A tyrosine on one of the target's helices sits in the middle of this binding site, between neighbouring helical residues and a glycine-rich loop. The target is a bacterial protein containing a PadR transcription regulator N-terminal domain, and the binder is a helical miniprotein of 74 residues.

Target: MTQSISDLEVLALAALLRLGEDAYGIAIRDDIAARTGRDVSIGSLYKALQRLEDRGLVDAWIGEPTSVRGGRAKKHFRVLPAGKEALEASLRSLQNMVDGLGLDWKAS

Starting binder: MEELLRQAEEAHEAGDNMRFARLIFELFSIAARRIEEGTPEARELNRLDDRMFEIPVDTPEALEIFRRMVALLR

The predicted pose of the binder on its target:
Amino acid sequence: MTQSISDLEVLALAALLRLGEDAYGIAIRDDIAARTGRDVSIGSLYKALQRLEDRGLVDAWIGEPTSVRGGRAKKHFRVLPAGKEALEASLRSLQNMVDGLGLDWKAS
Amino acid sequence: MEELLRQAEEAHEAGDNMRFARLIFELFSIAARRIEEGTPEARELNRLDDRMFEIPVDTPEALEIFRRMVALLR
């Protein structure tokens, strides 16, 4: 099983699927914070996304900094089919492990 | 590392913001492979990364942060 993914990588994939095309690191961080309350540094997020790209789970490209004063570097990502499958497998594994425990969770 | 830094200095001085941005993310790629999460080095790098994304790429501070990141990865 070479497609095991970390907790942060699960959140990043989910955020990418929600945000759709042209998602970039700051938008992903903001989505994770809004949905989970976790404040992830942008550097840690970019490192996690790089690992997902290295494994073929996401694709990435660099957008132009704006030509206006204040342009910042941006890297954009999209989920590849293998990335969606990896996310689904991770969620199913967790579901199988917790099924029947009577845990109190809220449906998404 | 020294070649990557030389290229970054060249791109920054030339005002080639797209090339400089690409070199920033190439450096992030190297860092992602070399720095173990949860270490003091990783925390310092994350601090520099966060600052890098708060400032414009065409400022002297952006190049200084690039240099400091290279130093951490040597």
């Amino acid at each position: 099983m070479t497609q095991s993914i970390s907790d942060l990588e699960v959140l990043a994939l989910a955020a990418l699927l929600r945000l759709g095309e042209d998602a970039y690191g700051i938008a992903i961080r903001d989505d994770i914070a809004a949905r989970t309350g976790r404040d992830v540094s942008i550097g840690s997020l970019y490192k996690a996304l790089q690992r997902l790209e290295d494994r073929g789970l996401v694709d990435a490209w660099i957008g132009e900094p704006t030509s206006v004063r204040g342009g910042r570097a941006k890297k954009h990502f999209r989920v590849l089919p293998a990335g969606k499958e990896a996310l689904e497998a991770s969620l199913r594994s967790l579901q199988n492990m917790v099924d029947g425990l009577g845990l109190d969770w809220k449906a998404s | 590392m020294e070649e990557l830094l030389r290229q970054a200095e060249e791109a920054h001085e030339a005002g080639d913001n797209m090339r400089f941005a690409r070199l920033i993310f190439e450096l992030f790629s190297i860092a992602a492979r070399r720095i173990e999460e949860g270490t003091p080095e990783a925390r310092e790098l994350n601090r520099l990364d966060d600052r890098m994304f708060e400032i414009p790429v065409d400022t002297p501070e952006a190049l200084e942060i690039f240099r400091r990141m290279v130093a951490l990865l040597r």

All structures and binding effects here are computed, and would need experiments to confirm them. Each step makes one mutation in the incumbent, the best design so far.

## Step 1: Ala32

Leucine in place of Ala32 likely leaves complex formation unaffected. From the binder's second helix, alanine rests against the target's Lys47 and Gln50. Leucine keeps only Lys47, and binder Asp49 loses target Gly43, so the added bulk seems to buy nothing. Alanine stays.

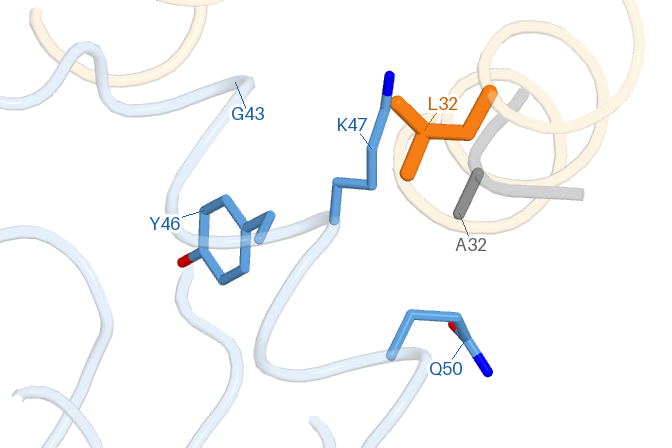
Leucine (orange) in place of binder Ala32 (gray), with target Gly43, Tyr46, Lys47 and Gln50 in blue. The close-ups each come from a single predicted structure, whose polar contacts are dashed; the text follows the consensus of the predictions, so the two can differ.

## Step 2: Ile55

With glutamine in place of Ile55, predicted affinity is essentially unaltered. This binder loop residue only grazes the target's Gly71 and Arg72, and glutamine grazes Arg72 alone. The incumbent stands.

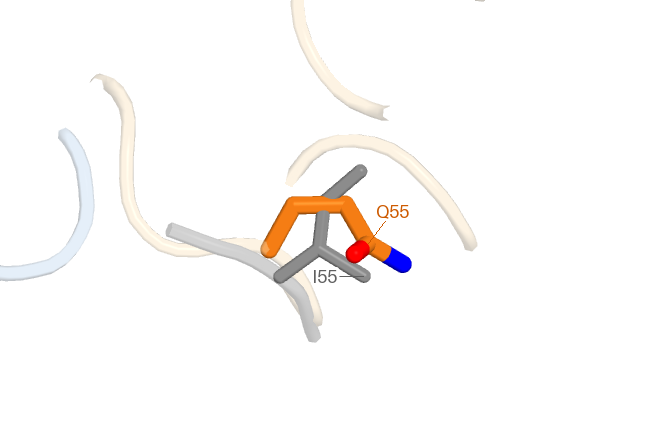
Glutamine in place of binder Ile55, with no target residue near enough to draw.

## Step 3: Met18

The variant with glutamine in place of Met18 shows no computed gain or loss. Methionine, on the second helix, lies along target Ile62, Gly63 and Glu64, whereas glutamine just brushes Glu64 and Pro65. That packing appears dispensable here, but the mutation is not kept.

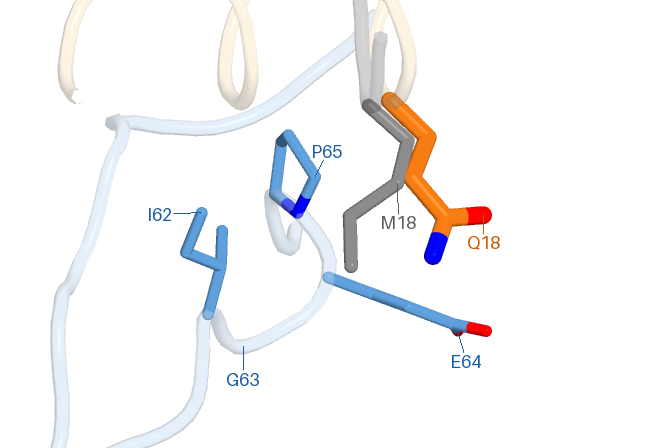
Glutamine in place of binder Met18, beside target Ile62, Gly63, Glu64 and Pro65.

## Step 4: Phe28

Isoleucine in place of Phe28 likely favors complex formation, and is carried forward. Both side chains meet target Tyr46 from the second helix, but isoleucine also reaches Lys47. Binder Asn46 gains a hydrogen bond to the backbone of target Ser44, while binder Pro56 leaves target Gly70. A compact, branched side chain may seat against this helix better than a ring.

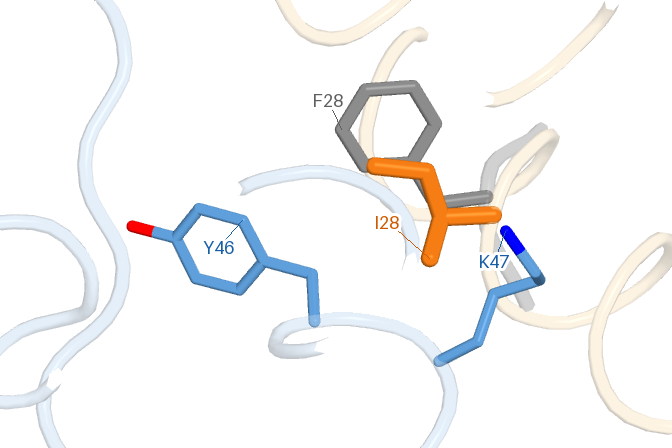
Isoleucine in place of binder Phe28, with target Tyr46 and Lys47.

## Step 5: Phe25

With histidine in place of Phe25, predicted affinity is severely compromised. From the second helix, phenylalanine spans the target's Tyr46, Ile62, Ala73, Lys74 and Lys75. The mutant cannot be placed reliably on the target, so I can only infer that a smaller, polar ring suits this surface poorly. Phenylalanine stays.

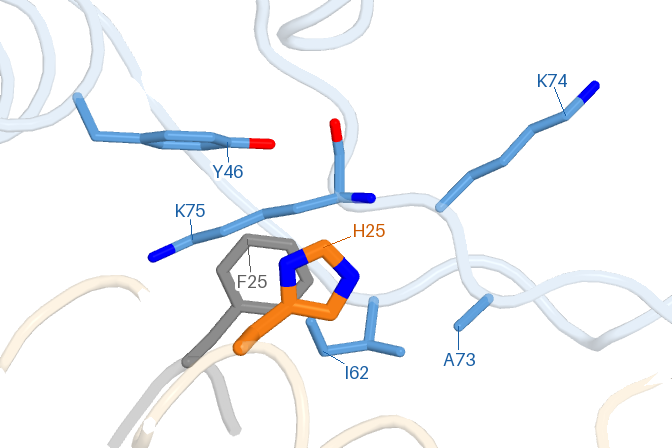
Histidine in place of binder Phe25, with target Tyr46, Ile62, Ala73, Lys74 and Lys75.

## Step 6: Asp49

The variant with methionine in place of Asp49 is a keeper, predicted to bind far better. Aspartate, on the third helix, sits against target Gly43; methionine engages Ile42, plausibly a better partner for a nonpolar side chain.

The gain may be shared with new hydrogen bonds, from binder Glu37 to target Ser41 and from the binder's Ile35 backbone to target Lys47. Binder Ala32 also picks up target Tyr46, although Met18, Ala21 and Ser29 on the same binder helix give up some packing.

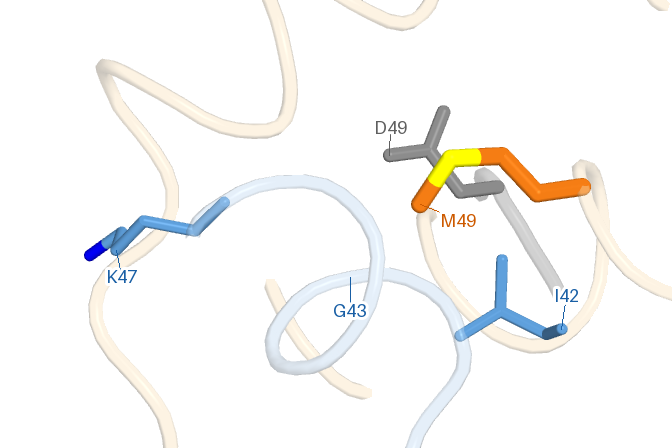
Methionine in place of binder Asp49, with target Ile42, Gly43 and Lys47.

## Step 7: Ile24

Arginine in place of Ile24 likely disfavors complex formation strongly, and is dropped. The isoleucine hardly reaches target Ala73, and the mutant yields no trustworthy bound arrangement, so contacts explain little. Perhaps a long, charged side chain disturbs the second helix next to binder Phe25.

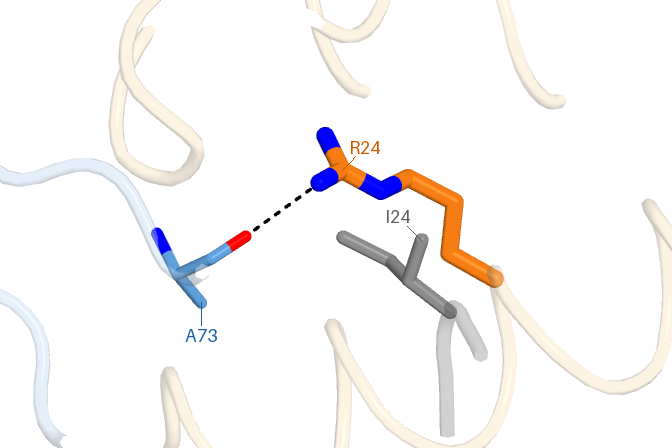
Arginine in place of binder Ile24, near target Ala73.

## Step 8: Ala32

With valine in place of Ala32, predicted affinity is improved, giving a new incumbent. Alanine by now touches target Tyr46 and Lys47, and valine adds Gly43. Binder Met49 extends onto target Gly43 and Tyr46, and binder Asn17 meets target Pro65, though the binder's Ile35 hydrogen bond goes. Valine may fit the space more neatly than leucine, which was, however, tried in an earlier background.

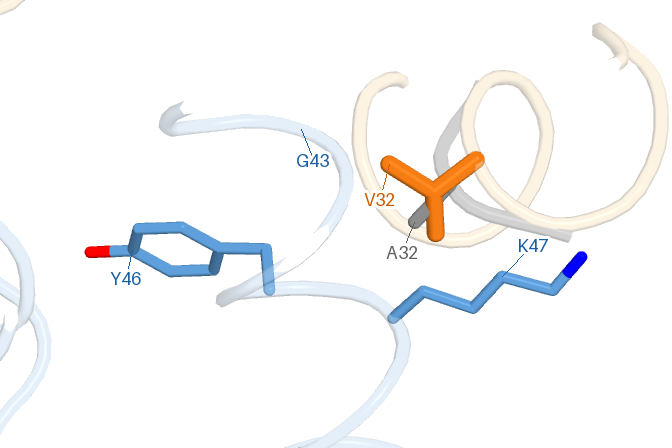
Valine in place of binder Ala32, with target Gly43, Tyr46 and Lys47.

## Step 9: Arg22

The variant with glutamine in place of Arg22 is predicted to bind about as well as the incumbent, which stays. Either residue leans on target Ile62 from the second helix, suggesting that this contact does not need the charge.

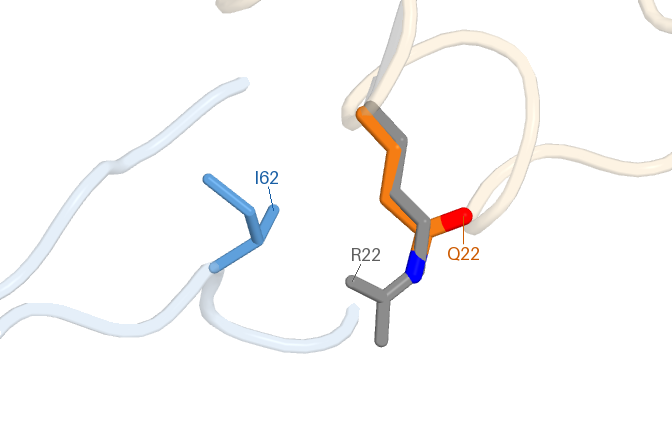
Glutamine in place of binder Arg22, beside target Ile62.

## Step 10: Asp50

Methionine in place of Asp50 likely disfavors complex formation by a wide margin. In the incumbent, this third-helix aspartate forms a salt bridge with target Arg29. Methionine lies against target Ile26, Arg29 and Ile42, while binder Met49 loses target Gly43 and Tyr46. The new packing apparently cannot repay the lost charge pair and the disturbed neighbour, so aspartate remains.

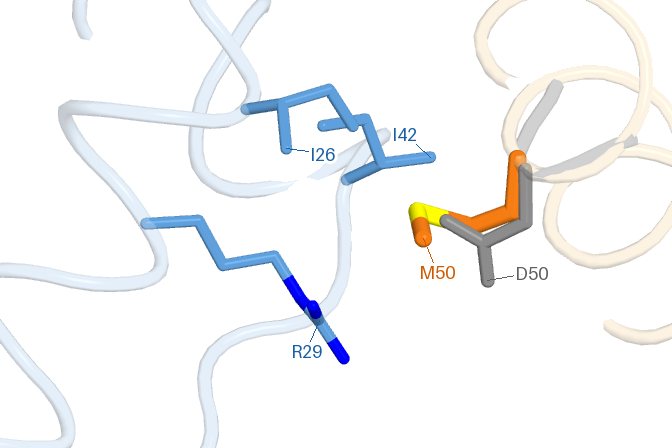
Methionine in place of binder Asp50, with target Ile26, Arg29 and Ile42.

## Step 11: Pro56

With serine in place of Pro56, modelled affinity is about the same. Both residues skim the target's Gly70, Gly71 and Arg72 from the binder's loop, so proline's rigidity seems unimportant here. The incumbent is unchanged.

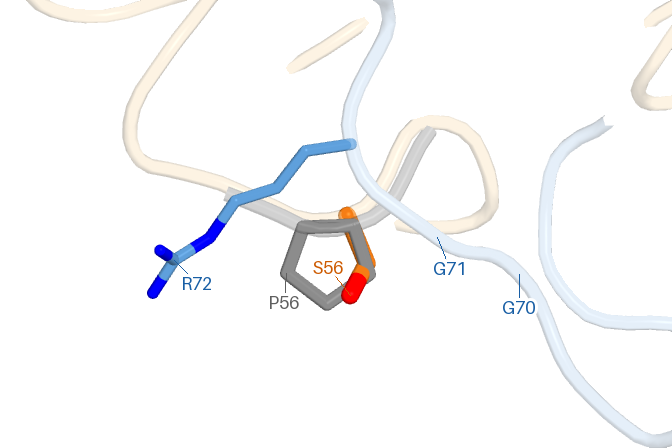
Serine in place of binder Pro56, near target Gly70, Gly71 and Arg72.

## Step 12: Glu54

The variant with aspartate in place of Glu54 brings no predicted gain or loss, and is set aside. This third-helix position hydrogen-bonds to target Arg72 through its own backbone, and the bond survives shortening of the side chain.

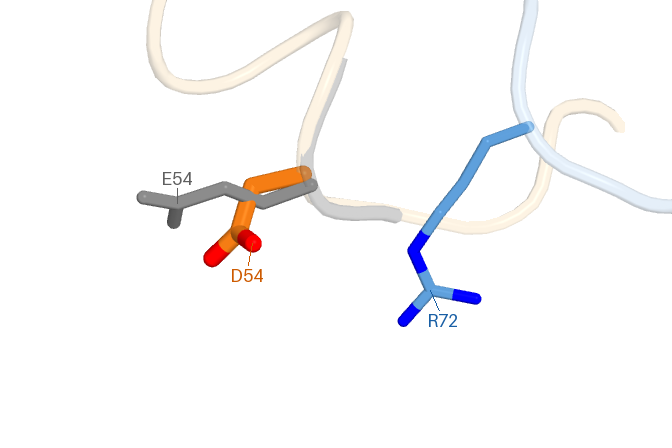
Aspartate in place of binder Glu54, beside target Arg72.

## Step 13: Phe25

Tyrosine in place of Phe25 likely disfavors complex formation heavily, and is rejected. The ring still meets target Tyr46, Ile62 and Lys75, trades packing with Ala73 and Lys74 for Arg72, and adds hydrogen bonds to the Ala73 and Lys75 backbone. Elsewhere, binder Asn17 loses target Pro65, binder Met18 loses target Ile62, and binder Asn46 loses its bond to target Gly43.

Accommodating the hydroxyl may shift the whole binder. Taken with histidine, this suggests a pocket that prefers a purely nonpolar ring.

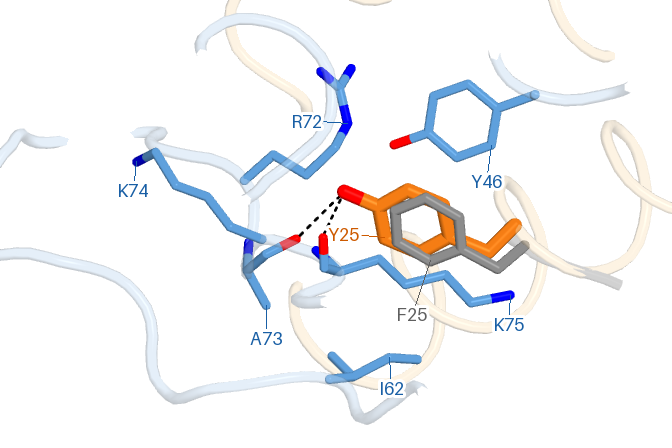
Tyrosine in place of binder Phe25, with target Tyr46, Ile62 and Arg72 through Lys75.

## Step 14: Phe53

With isoleucine in place of Phe53, predicted affinity is compromised. From the third helix, phenylalanine covers target Ile26, Ile42 and Tyr46. Isoleucine falls short of the tyrosine, and binder Met49 loses target Ile42 and Tyr46, though binder Asp50 gains contact with Ile42. The ring's reach probably holds this hydrophobic cluster together, and it stays.

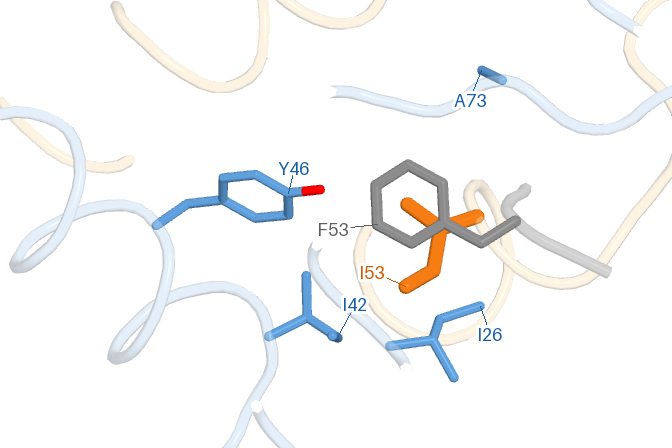
Isoleucine in place of binder Phe53, with target Ile26, Ile42, Tyr46 and Ala73.

## Step 15: Ile55

The variant with valine in place of Ile55 is one to drop, predicted to bind far worse. Isoleucine only brushes target Gly71 and Arg72, and valine only Arg72. Further off, binder Asn17, Val32 and Met49 lose some packing, while binder Glu36 gains a salt bridge to target Arg51. The local contacts do not explain so large a loss, especially as glutamine was tolerated earlier.

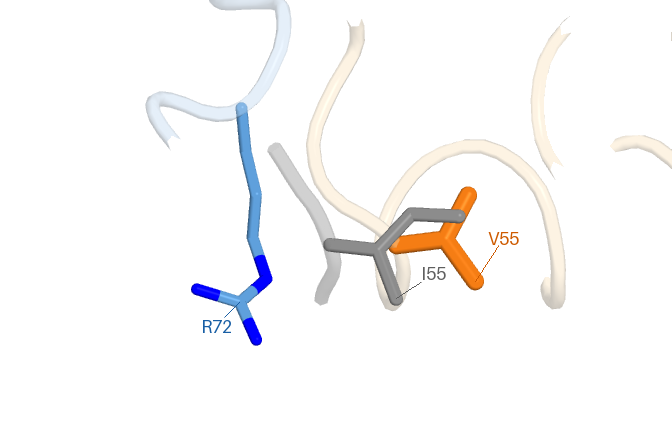
Valine in place of binder Ile55, near target Arg72.

## Step 16: Ile28

Methionine in place of Ile28 likely disfavors complex formation greatly. Both touch target Tyr46, but with methionine, binder Val32 loses target Gly43 and Tyr46, and binder Asn17 leaves target Pro65. New contacts from binder Glu36, Asp50 and Phe53 seem not to compensate. Isoleucine stays, having outdone both phenylalanine and methionine, perhaps because its short, branched shape lets the helices sit closer.

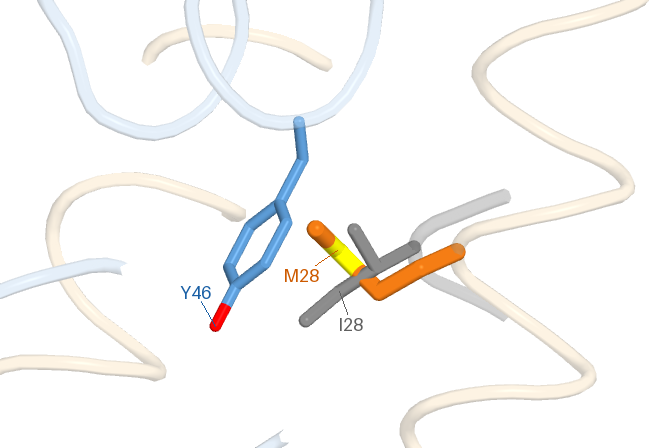
Methionine in place of binder Ile28, beside target Tyr46.

## Step 17: Val57

With phenylalanine in place of Val57, expected affinity falls sharply. In the binder's loop, valine nestles against target Pro65, Arg72 and Ala73 and makes a backbone-to-backbone hydrogen bond with Gly71. Phenylalanine retains only the Arg72 contact, and binder Phe25 loses target Ala73. The ring is probably too bulky for the loops to pair, so valine remains.

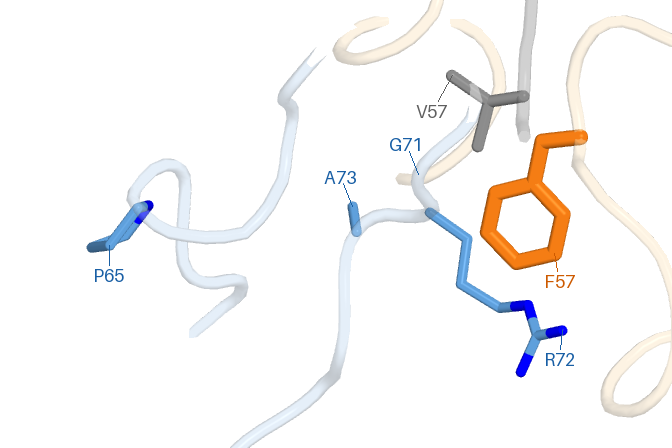
Phenylalanine in place of binder Val57, with target Pro65, Gly71, Arg72 and Ala73.

## Step 18: Pro56

The variant with asparagine in place of Pro56 neither gains nor loses in predicted binding. Where proline skims the target's loop, asparagine rests on Arg69 and Gly71 and hydrogen-bonds to the Arg69 backbone. Such a bond may do little more than replace one to water. Proline stays.

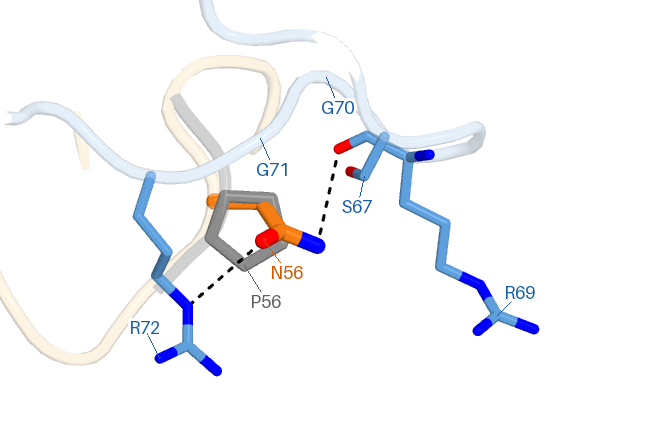
Asparagine in place of binder Pro56, with target Ser67 and Arg69 through Arg72.

## The resulting design

The best design is the incumbent from step 8, with isoleucine in place of Phe28, valine in place of Ala32 and methionine in place of Asp49. It is predicted to bind far better than the start, and its interface is modelled with confidence.

Final binder: MEELLRQAEEAHEAGDNMRFARLIFELISIAVRRIEEGTPEARELNRLMDRMFEIPVDTPEALEIFRRMVALLR

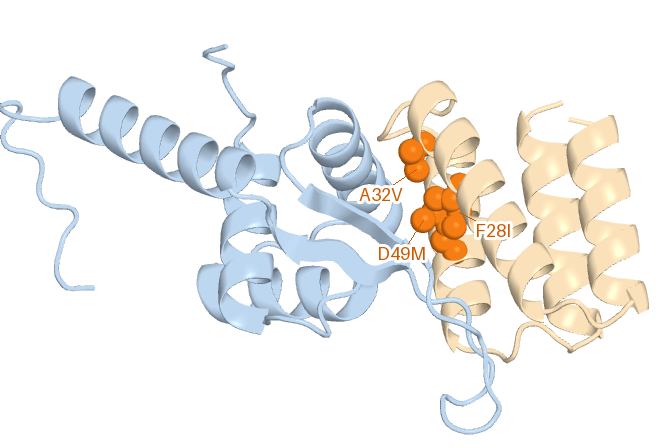
The whole final complex, with the target pale blue, the binder pale orange and side chains that differ from the start as orange spheres.

The predictions favor a closely fitted nonpolar cluster around target Tyr46. On the binder's second helix, that means phenylalanine at 25 and compact, branched residues at 28 and 32. On the third, it means methionine at 49 and phenylalanine at 53, both also covering target Ile42. At the edges, the models favor binder Asp50 opposite target Arg29, and a small Val57 whose backbone can pair with target Gly71.

They disfavor polar rings at binder position 25, longer side chains at 28, loss of the charge at 50 or the ring at 53, and bulk at 57. Binder Ile24 and Ile55 are best retained despite their scant contact, since arginine at the former and valine at the latter carry large predicted costs. Binder positions 18, 22, 54 and 56 tolerate the mutations tried, without predicted benefit.